User: The target is a HEPN domain-containing protein from Butyrivibrio. Where does my minibinder sit on it?

Target sequence: MKKNGFCTFYKNLYFGKTVKRHSLVKWKLYHGSGQFTIFCLVRAMNENDQLEIIHSAFLKQAYYREHPAYIYGIAGSYEEALDMVVDISNRACEAGMEGQLIEYLDKNA

Starting binder: DEVADRLYSIMKEFVEEPVGHGVRKKVFEIADRMSDEEFDKLLSMVADGASVSDVKAYVAKFFN

Predicted starting complex, target first:
């Protein structure tokens, strides 16, 4: 089934502190427009249960038109994306779900 | 998303080039001229079912 967008967004989408213009950034990502400083926390499509960090420029690939990326977070640098993963990991651990980041996020959607 | 798709489709009419990466870049350059509030208003207009004519009139304010 062909989709019009390159991604979809987690209901409780995380934004890094340096990311401004939230609606515009999401709209650009949805249409596959990478932004120089923008990194995304995505669900690994082939492994299913892994949280991965990708640069937004990768969303242009035709693969994502057929298999939209599922985005949990948007960060303004790779370091900010790493900090976001650490925060999610800490929250998952507090919930008794250490090492189960995707399961944690999906339960709290 | 229907709203995102519809807005993009309407904004492409302000770009002379064919479909492709250049078209996306030009569409987004127009959107970049808008403040956060102006862009959020535009999205709300589309979500609320504003006519193509109304959307185009609003976007045209930022074309230059």
């Amino acid at each position: 089934m062909k989709k019009n967008g390159f991604c979809t967004f987690y209901k409780n989408l995380y934004f890094g502190k340096t990311v401004k213009r939230h609606s515009l950034v999401k709209w650009k990502l949805y249409h596959g427009s990478g932004q120089f400083t923008i990194f995304c926390l995505v669900r690994a499509m082939n492994e299913n249960d892994q949280l991965e960090i990708i640069h937004s420029a990768f969303l242009k690939q035709a693969y994502y038109r057929e298999h939209p990326a599922y985005i949990y977070g948007i960060a303004g640098s790779y370091e900010e994306a790493l900090d976001m993963v650490v925060d999610i990991s800490n929250r998952a651990c507090e919930a008794g779900m250490e090492g189960q980041l995707i399961e944690y996020l999906d339960k709290n959607a | 998303d229907e709203v995102a798709d519809r807005l993009y489709s309407i904004m492409k009419e302000f770009v002379e080039e064919p479909v492709g990466h250049g078209v996306r870049k030009k569409v987004f350059e127009i959107a970049d001229r808008m403040s956060d509030e102006e862009f959020d208003k535009l999205l709300s207009m589309v979500a609320d079912g504003a006519s193509v004519s109304d959307v185009k009139a609003y976007v045209a304010k930022f074309f230059n």

Reply: It sits along the target helix running from His22 to His31, with Arg21 in the loop before it and Gly32 and Ser33 in the loop after. All three binder helices take part. The structures and outcomes here are computed predictions, plausible but untested by experiment. Each round is compared with the reference, meaning the best design so far.

User: Is a binder with serine in place of Asp40 and lysine in place of Asp48 stronger or weaker than the start?

Reply: Stronger, by prediction, so it becomes the reference. Ser40 keeps the aspartate's hydrogen bond to target Ser23, and position 48 has no lasting target contact before or after. Binder Asp36 gains a hydrogen bond to the backbone of target Leu24, but neither change can be credited separately.

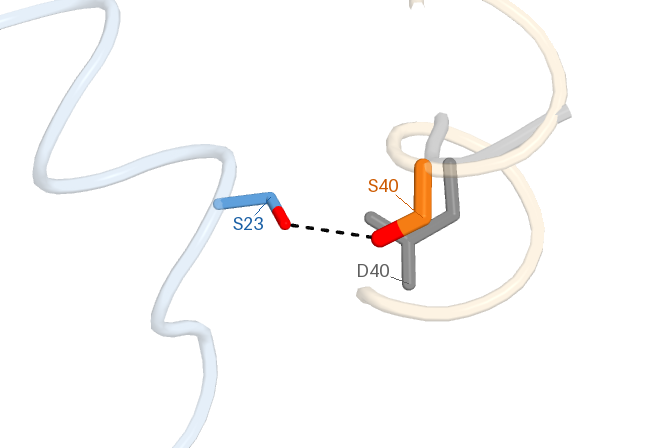
Serine in place of Asp40 beside target Ser23, with the old side chain gray, the new one orange and the target blue. In every panel, a dashed line is a polar contact in that particular model; only those that persist from model to model count as bonds in the text.

User: What would you anticipate from glutamine in place of Asp36?

Reply: A steep decline in predicted binding, so the reference stands. Asp36, in the third helix, rests against target Arg21 and hydrogen-bonds to the backbone of His22, Ser23 and Leu24. With glutamine, no reliable binding arrangement emerges. The start of a helix exposes backbone NH groups, so this spot probably prefers a negative charge to a neutral amide.

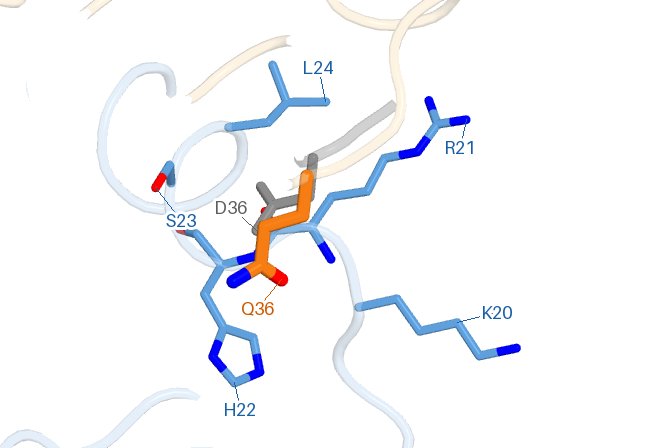
Glutamine in place of Asp36, with target Lys20 through Leu24.

User: Does arginine in place of Asp1 strengthen or weaken the complex?

Reply: It weakens the modelled complex greatly and is dropped. Asp1, at the binder's tip, hydrogen-bonds through its backbone to target Tyr30, while the variant cannot be placed with confidence. Arginine could make the same backbone bond, so that contact does not explain the loss.

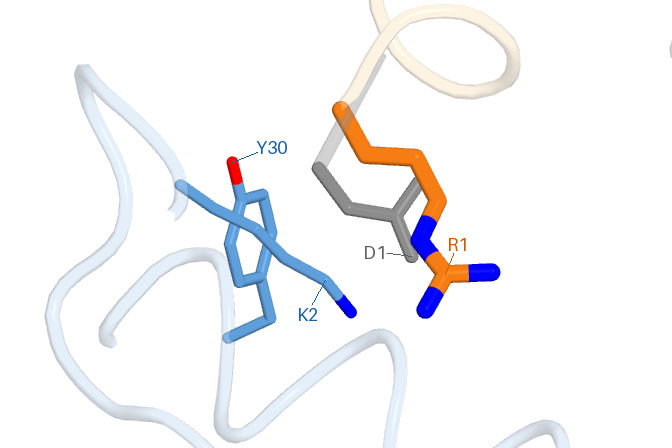
Arginine in place of Asp1, with target Lys2 and Tyr30.

User: Would you expect tryptophan in place of Asp32, with threonine in place of Leu43, to bind less well than the reference?

Reply: Yes, far weaker binding is expected, and neither is kept. Asp32, in the second helix, forms a salt bridge with target Lys28 and a backbone hydrogen bond to Arg21. Binder Leu43 only grazes target Ser23 and Trp27. The variant's position is uncertain, perhaps because the charge pair is gone, though either change could be responsible.

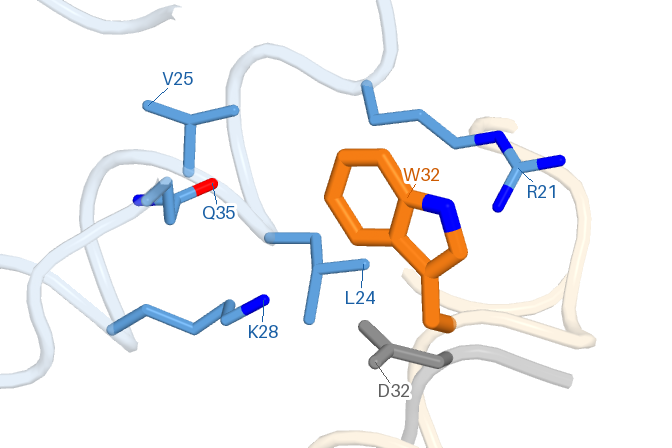
Tryptophan in place of Asp32, with target Arg21, Leu24, Val25 and Lys28.

User: Would glutamate in place of Asp36 improve our hit?

Reply: Yes, a large improvement is predicted, and this is the new reference. Glu36 keeps the contact with target Arg21 and the bonds to the backbone of His22 and Ser23. It gives up the bond to Leu24, but lies against His22 and Ser23 and adds a hydrogen bond to Ser23. The longer acid seems to fit the start of this helix better, even though binder Val27 loses contact with target Trp27.

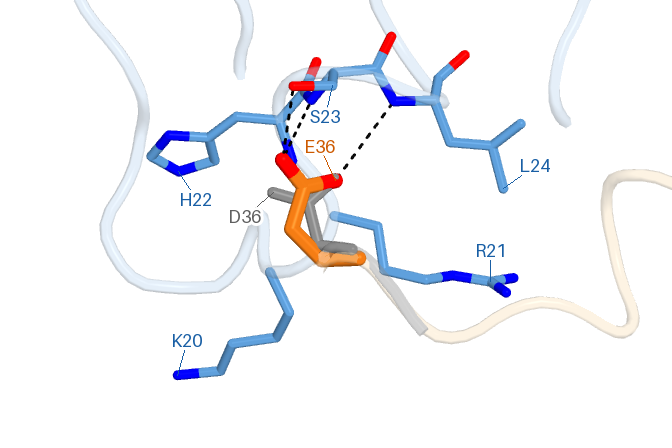
Glutamate in place of Asp36, with target Lys20 through Leu24.

User: With aspartate in place of Phe28 and tyrosine in place of Phe39, is the binder stronger or weaker?

Reply: Much weaker in the prediction, so both phenylalanines stay. Phe28 lies against target Trp27, Lys28, His31 and Ser33, and Phe39 against target Ser23, Leu24 and Trp27. The variant has no convincing fit. Burying a charge or a hydroxyl there is probably costly, but this round cannot separate the two.

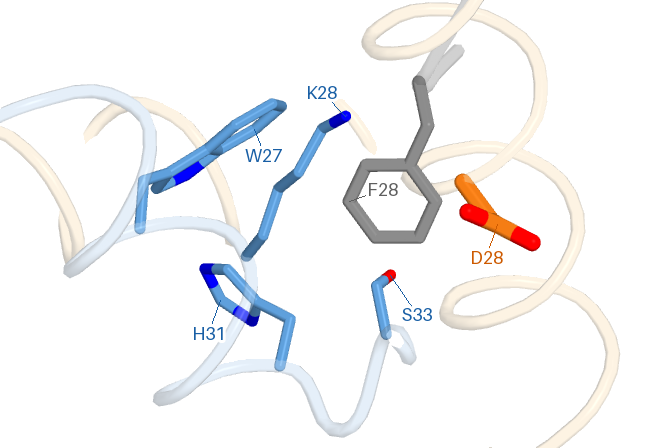
Aspartate in place of Phe28, with target Trp27, Lys28, His31 and Ser33.

User: If you tried histidine in place of Arg24, what would you anticipate?

Reply: A large drop in computed binding, so arginine stays. From the second helix, Arg24 hydrogen-bonds to the backbone of target His31 and Gly32. Histidine merely brushes His31 and Ser33, and renewed contact between binder Val27 and target Trp27 does not compensate. Arginine's reach and positive charge likely suit the carbonyls exposed where the target helix ends.

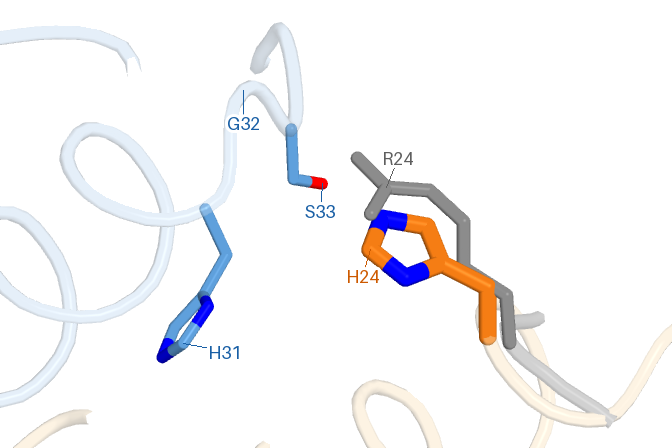
Histidine in place of Arg24, with target His31, Gly32 and Ser33.

User: Do proline in place of Ala4 and aspartate in place of Glu36 strengthen or weaken the complex?

Reply: They are predicted to weaken it sharply and are discarded. Pro4 keeps alanine's backbone bonds to target Trp27 and His31 and its contact with Tyr30. However, binder Asp1 lets go of Tyr30, while binder Asp5 gains a bond to target Asn4. Returning to Asp36 undoes the earlier gain, including the packing against target His22, so proline's own cost is unclear.

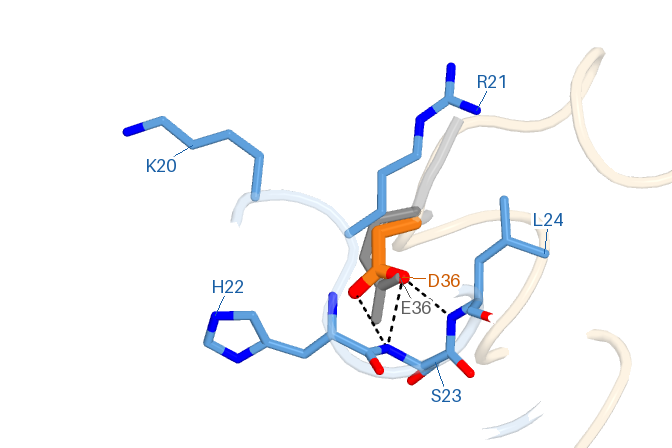
Aspartate in place of Glu36, with target Lys20 through Leu24.

User: Should a variant with asparagine in place of Asp5 bind less well than the reference?

Reply: Yes, much weaker binding is anticipated, and Asp5 remains. This first-helix aspartate touches and hydrogen-bonds to target Tyr30, whereas asparagine loses both interactions and rests against target Lys3. The two are similar in size, which suggests that the carboxylate is the better partner for the tyrosine.

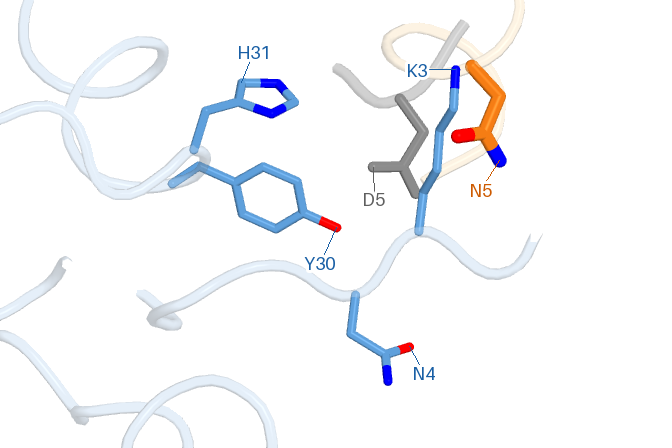
Asparagine in place of Asp5, with target Lys3, Asn4, Tyr30 and His31.

User: Would switching to tryptophan in place of Phe28 and glutamine in place of Glu36 improve the design?

Reply: No, it is a major predicted setback, and the reference holds. The contacts of Phe28 around target Trp27, and of Glu36 at the start of the target helix, give way to an unresolved complex. Glutamine again removes the charge at position 36, and tryptophan may also crowd its neighbours.

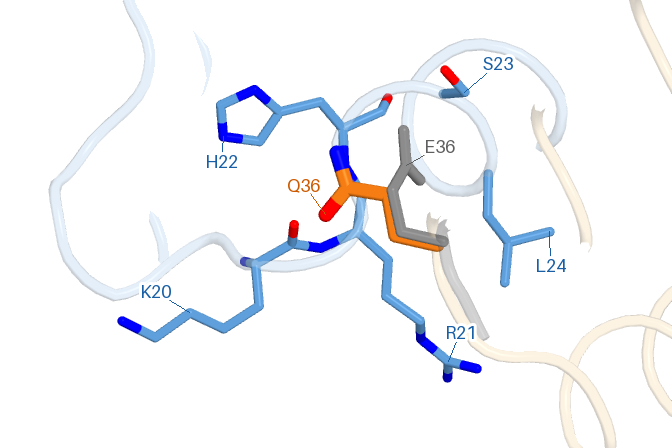
Glutamine in place of Glu36, overlaid on the reference's pose, with target Lys20 through Leu24.

User: Does tyrosine in place of Ala31 make a stronger binder or a weaker one?

Reply: A far weaker one, as modelled, so alanine is retained. Ala31, in the second helix, lightly touches target Arg21, Leu24 and Trp27, and the tyrosine variant has no dependable placement. Light contact need not mean spare room, and a large ring probably clashes here.

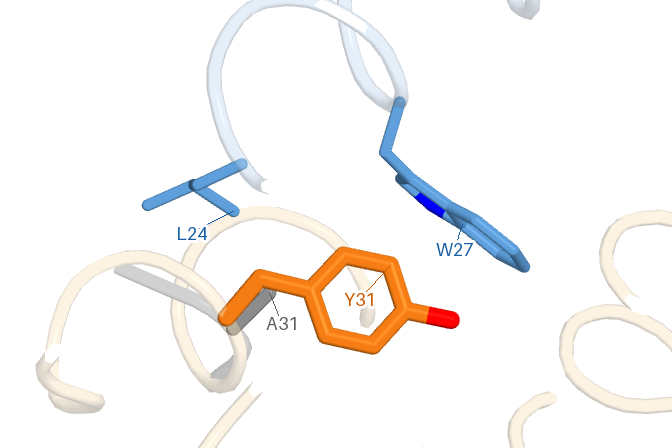
Tyrosine in place of Ala31, with target Leu24 and Trp27.

User: What would you expect from tyrosine in place of Asp1 together with glutamate in place of Phe28?

Reply: A severe decline in predicted binding, so neither carries forward. Tyr1 touches target Phe9 as well as Tyr30 but lacks the backbone bond. Glu28 still touches target Lys28 and hydrogen-bonds to Ser33, yet loses the ring's packing against Trp27 and His31. Binder Met11 also leaves target Trp27 as binder Val27 meets it, and Ser40 loses its bond to target Ser23. Lost aromatic packing is a plausible cause, though it is not isolated.

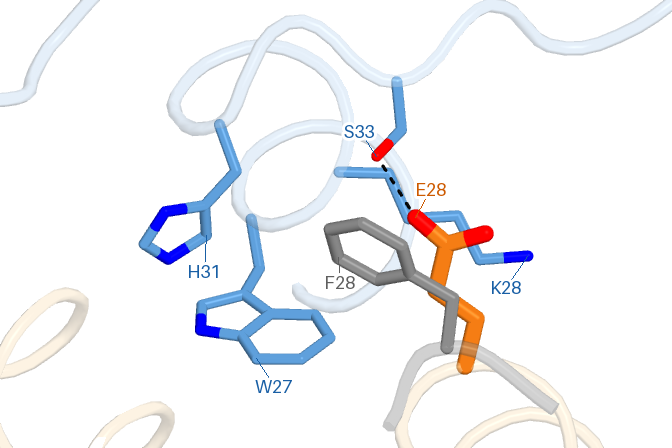
Glutamate in place of Phe28, with target Trp27, Lys28, His31 and Ser33.

User: Is the complex strengthened or weakened by tyrosine in place of Phe39 and glycine in place of Leu43?

Reply: Greatly weakened, the prediction says, and both are set aside. In the reference, these third-helix residues meet target Ser23 and Trp27, Leu43 only faintly. The variant finds no clear way to sit. The added hydroxyl may fit poorly, or glycine may loosen the helix.

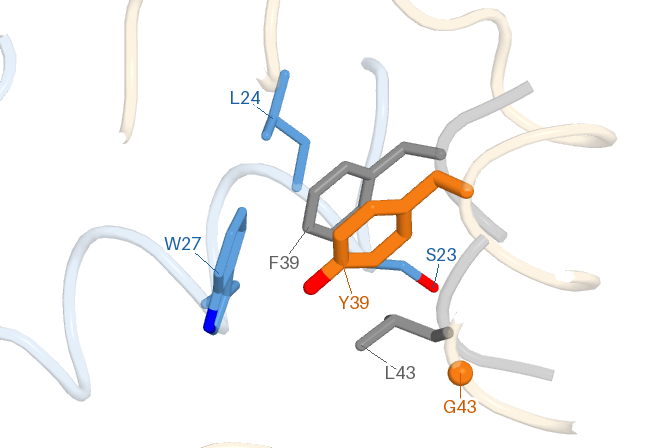
Tyrosine in place of Phe39 and glycine in place of Leu43, with target Ser23, Leu24 and Trp27.

User: Would you anticipate poorer binding with valine in place of Arg24?

Reply: Yes, far poorer binding is expected, leaving the reference unchanged. Valine's short, nonpolar side chain cannot make arginine's bonds to the backbone of target His31 and Gly32, and no trustworthy complex emerges. Together with the histidine round, this suggests that those bonds anchor the binder.

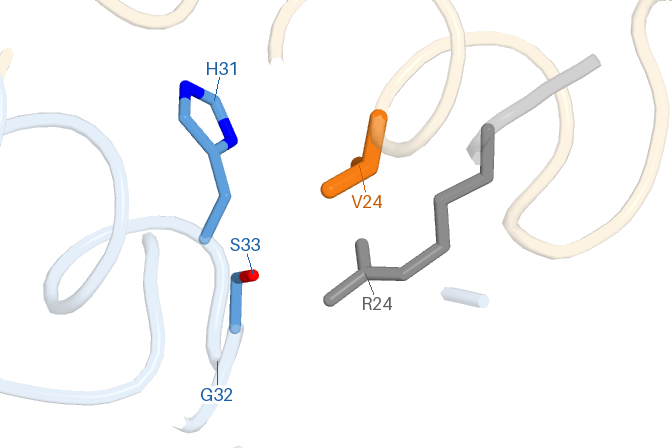
Valine in place of Arg24, overlaid on the reference's pose, with target His31, Gly32 and Ser33.

User: Would phenylalanine in place of Asp1 improve on the reference?

Reply: No, predicted binding falls a long way, and the change is rejected. Asp1 touches target Tyr30 and bonds to it through the backbone, whereas the variant's contacts cannot be assigned reliably. Arginine fares similarly, so bulk at the tip may be unwelcome.

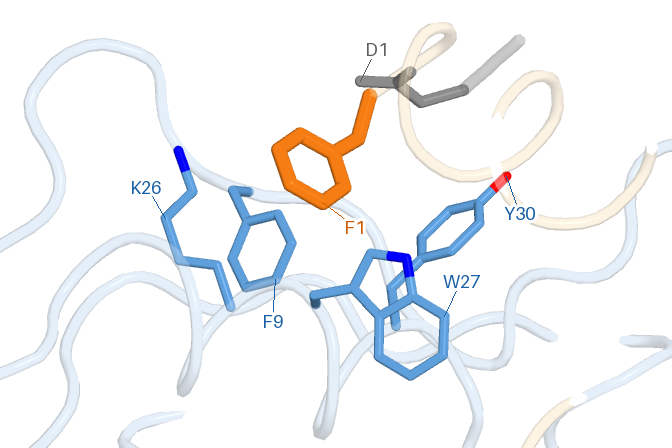
Phenylalanine in place of Asp1, with target Phe9, Lys26, Trp27 and Tyr30.

User: Which describes a binder with valine in place of Ala4 and methionine in place of Phe39, stronger or weaker?

Reply: Far weaker, by prediction, so the reference stays. Ala4 meets target Trp27, Tyr30 and His31, and Phe39 covers target Ser23, Leu24 and Trp27, but the variant has no well-defined interface. Branched valine is less suited to a helix, and flexible methionine lacks a flat ring. Either could matter.

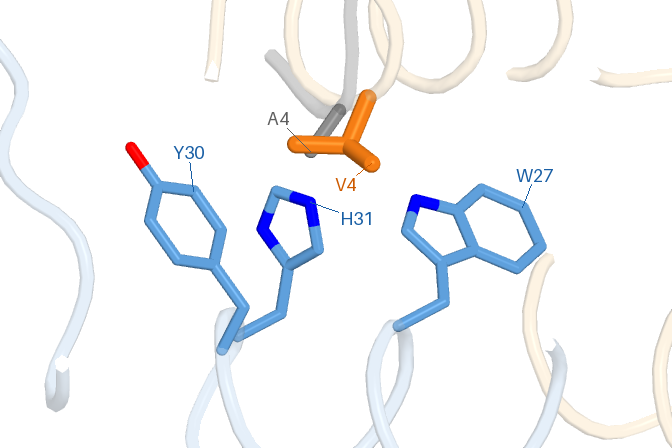
Valine in place of Ala4, with target Trp27, Tyr30 and His31.

User: What outcome would you anticipate for asparagine in place of Phe39?

Reply: A large loss of modelled affinity, so Phe39 is kept. Without its ring against target Ser23, Leu24 and Trp27, the binder's placement becomes doubtful. This change is made alone, so it points more directly to a need for a large nonpolar side chain here.

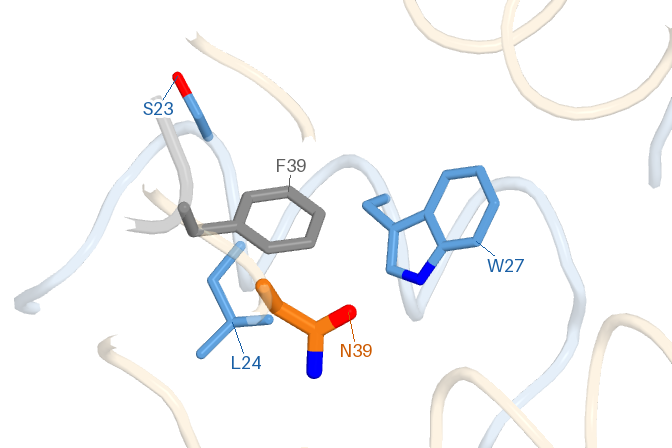
Asparagine in place of Phe39, with target Ser23, Leu24 and Trp27.

User: Do serine in place of Asp1 and tryptophan in place of Ala4 strengthen or weaken the complex?

Reply: They strengthen the predicted complex and join the reference. Trp4 keeps the backbone bonds to target Trp27 and His31, and extends alanine's packing from Tyr30 to Phe9, Lys26 and Trp27. Ser1 keeps the backbone bond to target Tyr30 but no longer leans on it. The broad indole plausibly covers an aromatic patch that alanine cannot reach, though neither change is tested alone.

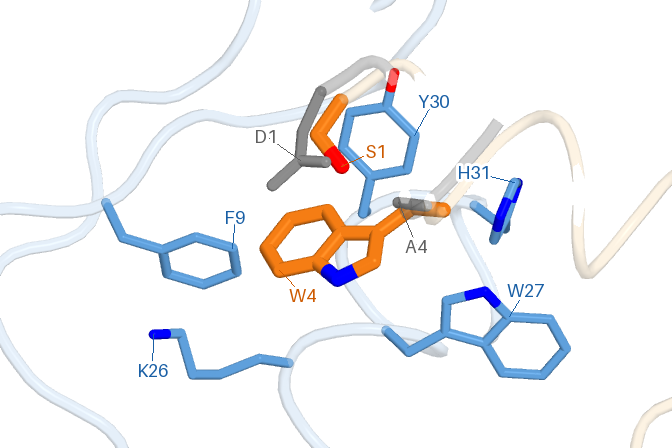
Tryptophan in place of Ala4 and serine in place of Asp1, with target Phe9, Lys26, Trp27, Tyr30 and His31.

User: Which design is best overall?

Reply: The one carrying Ser1, Trp4, Glu36, Ser40 and Lys48. It is predicted to bind far better than the start, with a confidently modelled interface.

Final binder: SEVWDRLYSIMKEFVEEPVGHGVRKKVFEIADRMSEEEFSKLLSMVAKGASVSDVKAYVAKFFN

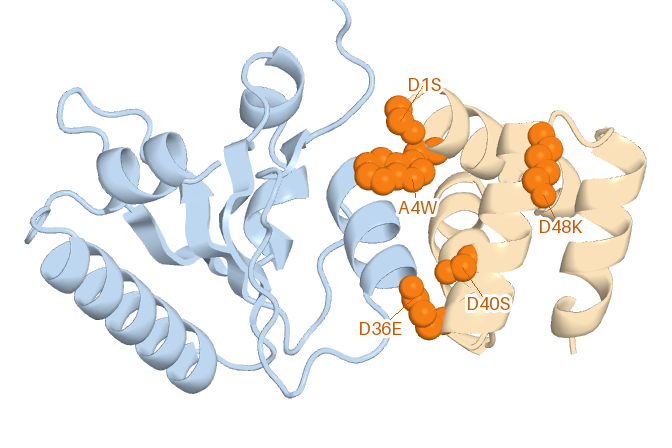
The whole final complex, with the target pale blue, the binder pale orange and side chains that differ from the start as orange spheres.

User: What does this target want from a binder?

Reply: The predictions favor nonpolar cover around target Trp27, supplied by binder Phe28 and Phe39 along with Leu7, Tyr8 and Met11, although those three are never varied. Trp4, paired with a small Ser1, extends that cover toward target Phe9.

They also favor a complementary charge at each end of the target helix: an acid at binder position 36, preferably glutamate, and arginine at position 24. Binder Asp5 pairs with target Tyr30 and binder Asp32 with target Lys28, with less direct evidence for the latter's importance.

They argue against neutral amides at binder positions 5 and 36, shorter side chains at 24, bulk at 1 or 31, and polar replacements for Phe39 or, on the evidence of paired changes only, Phe28.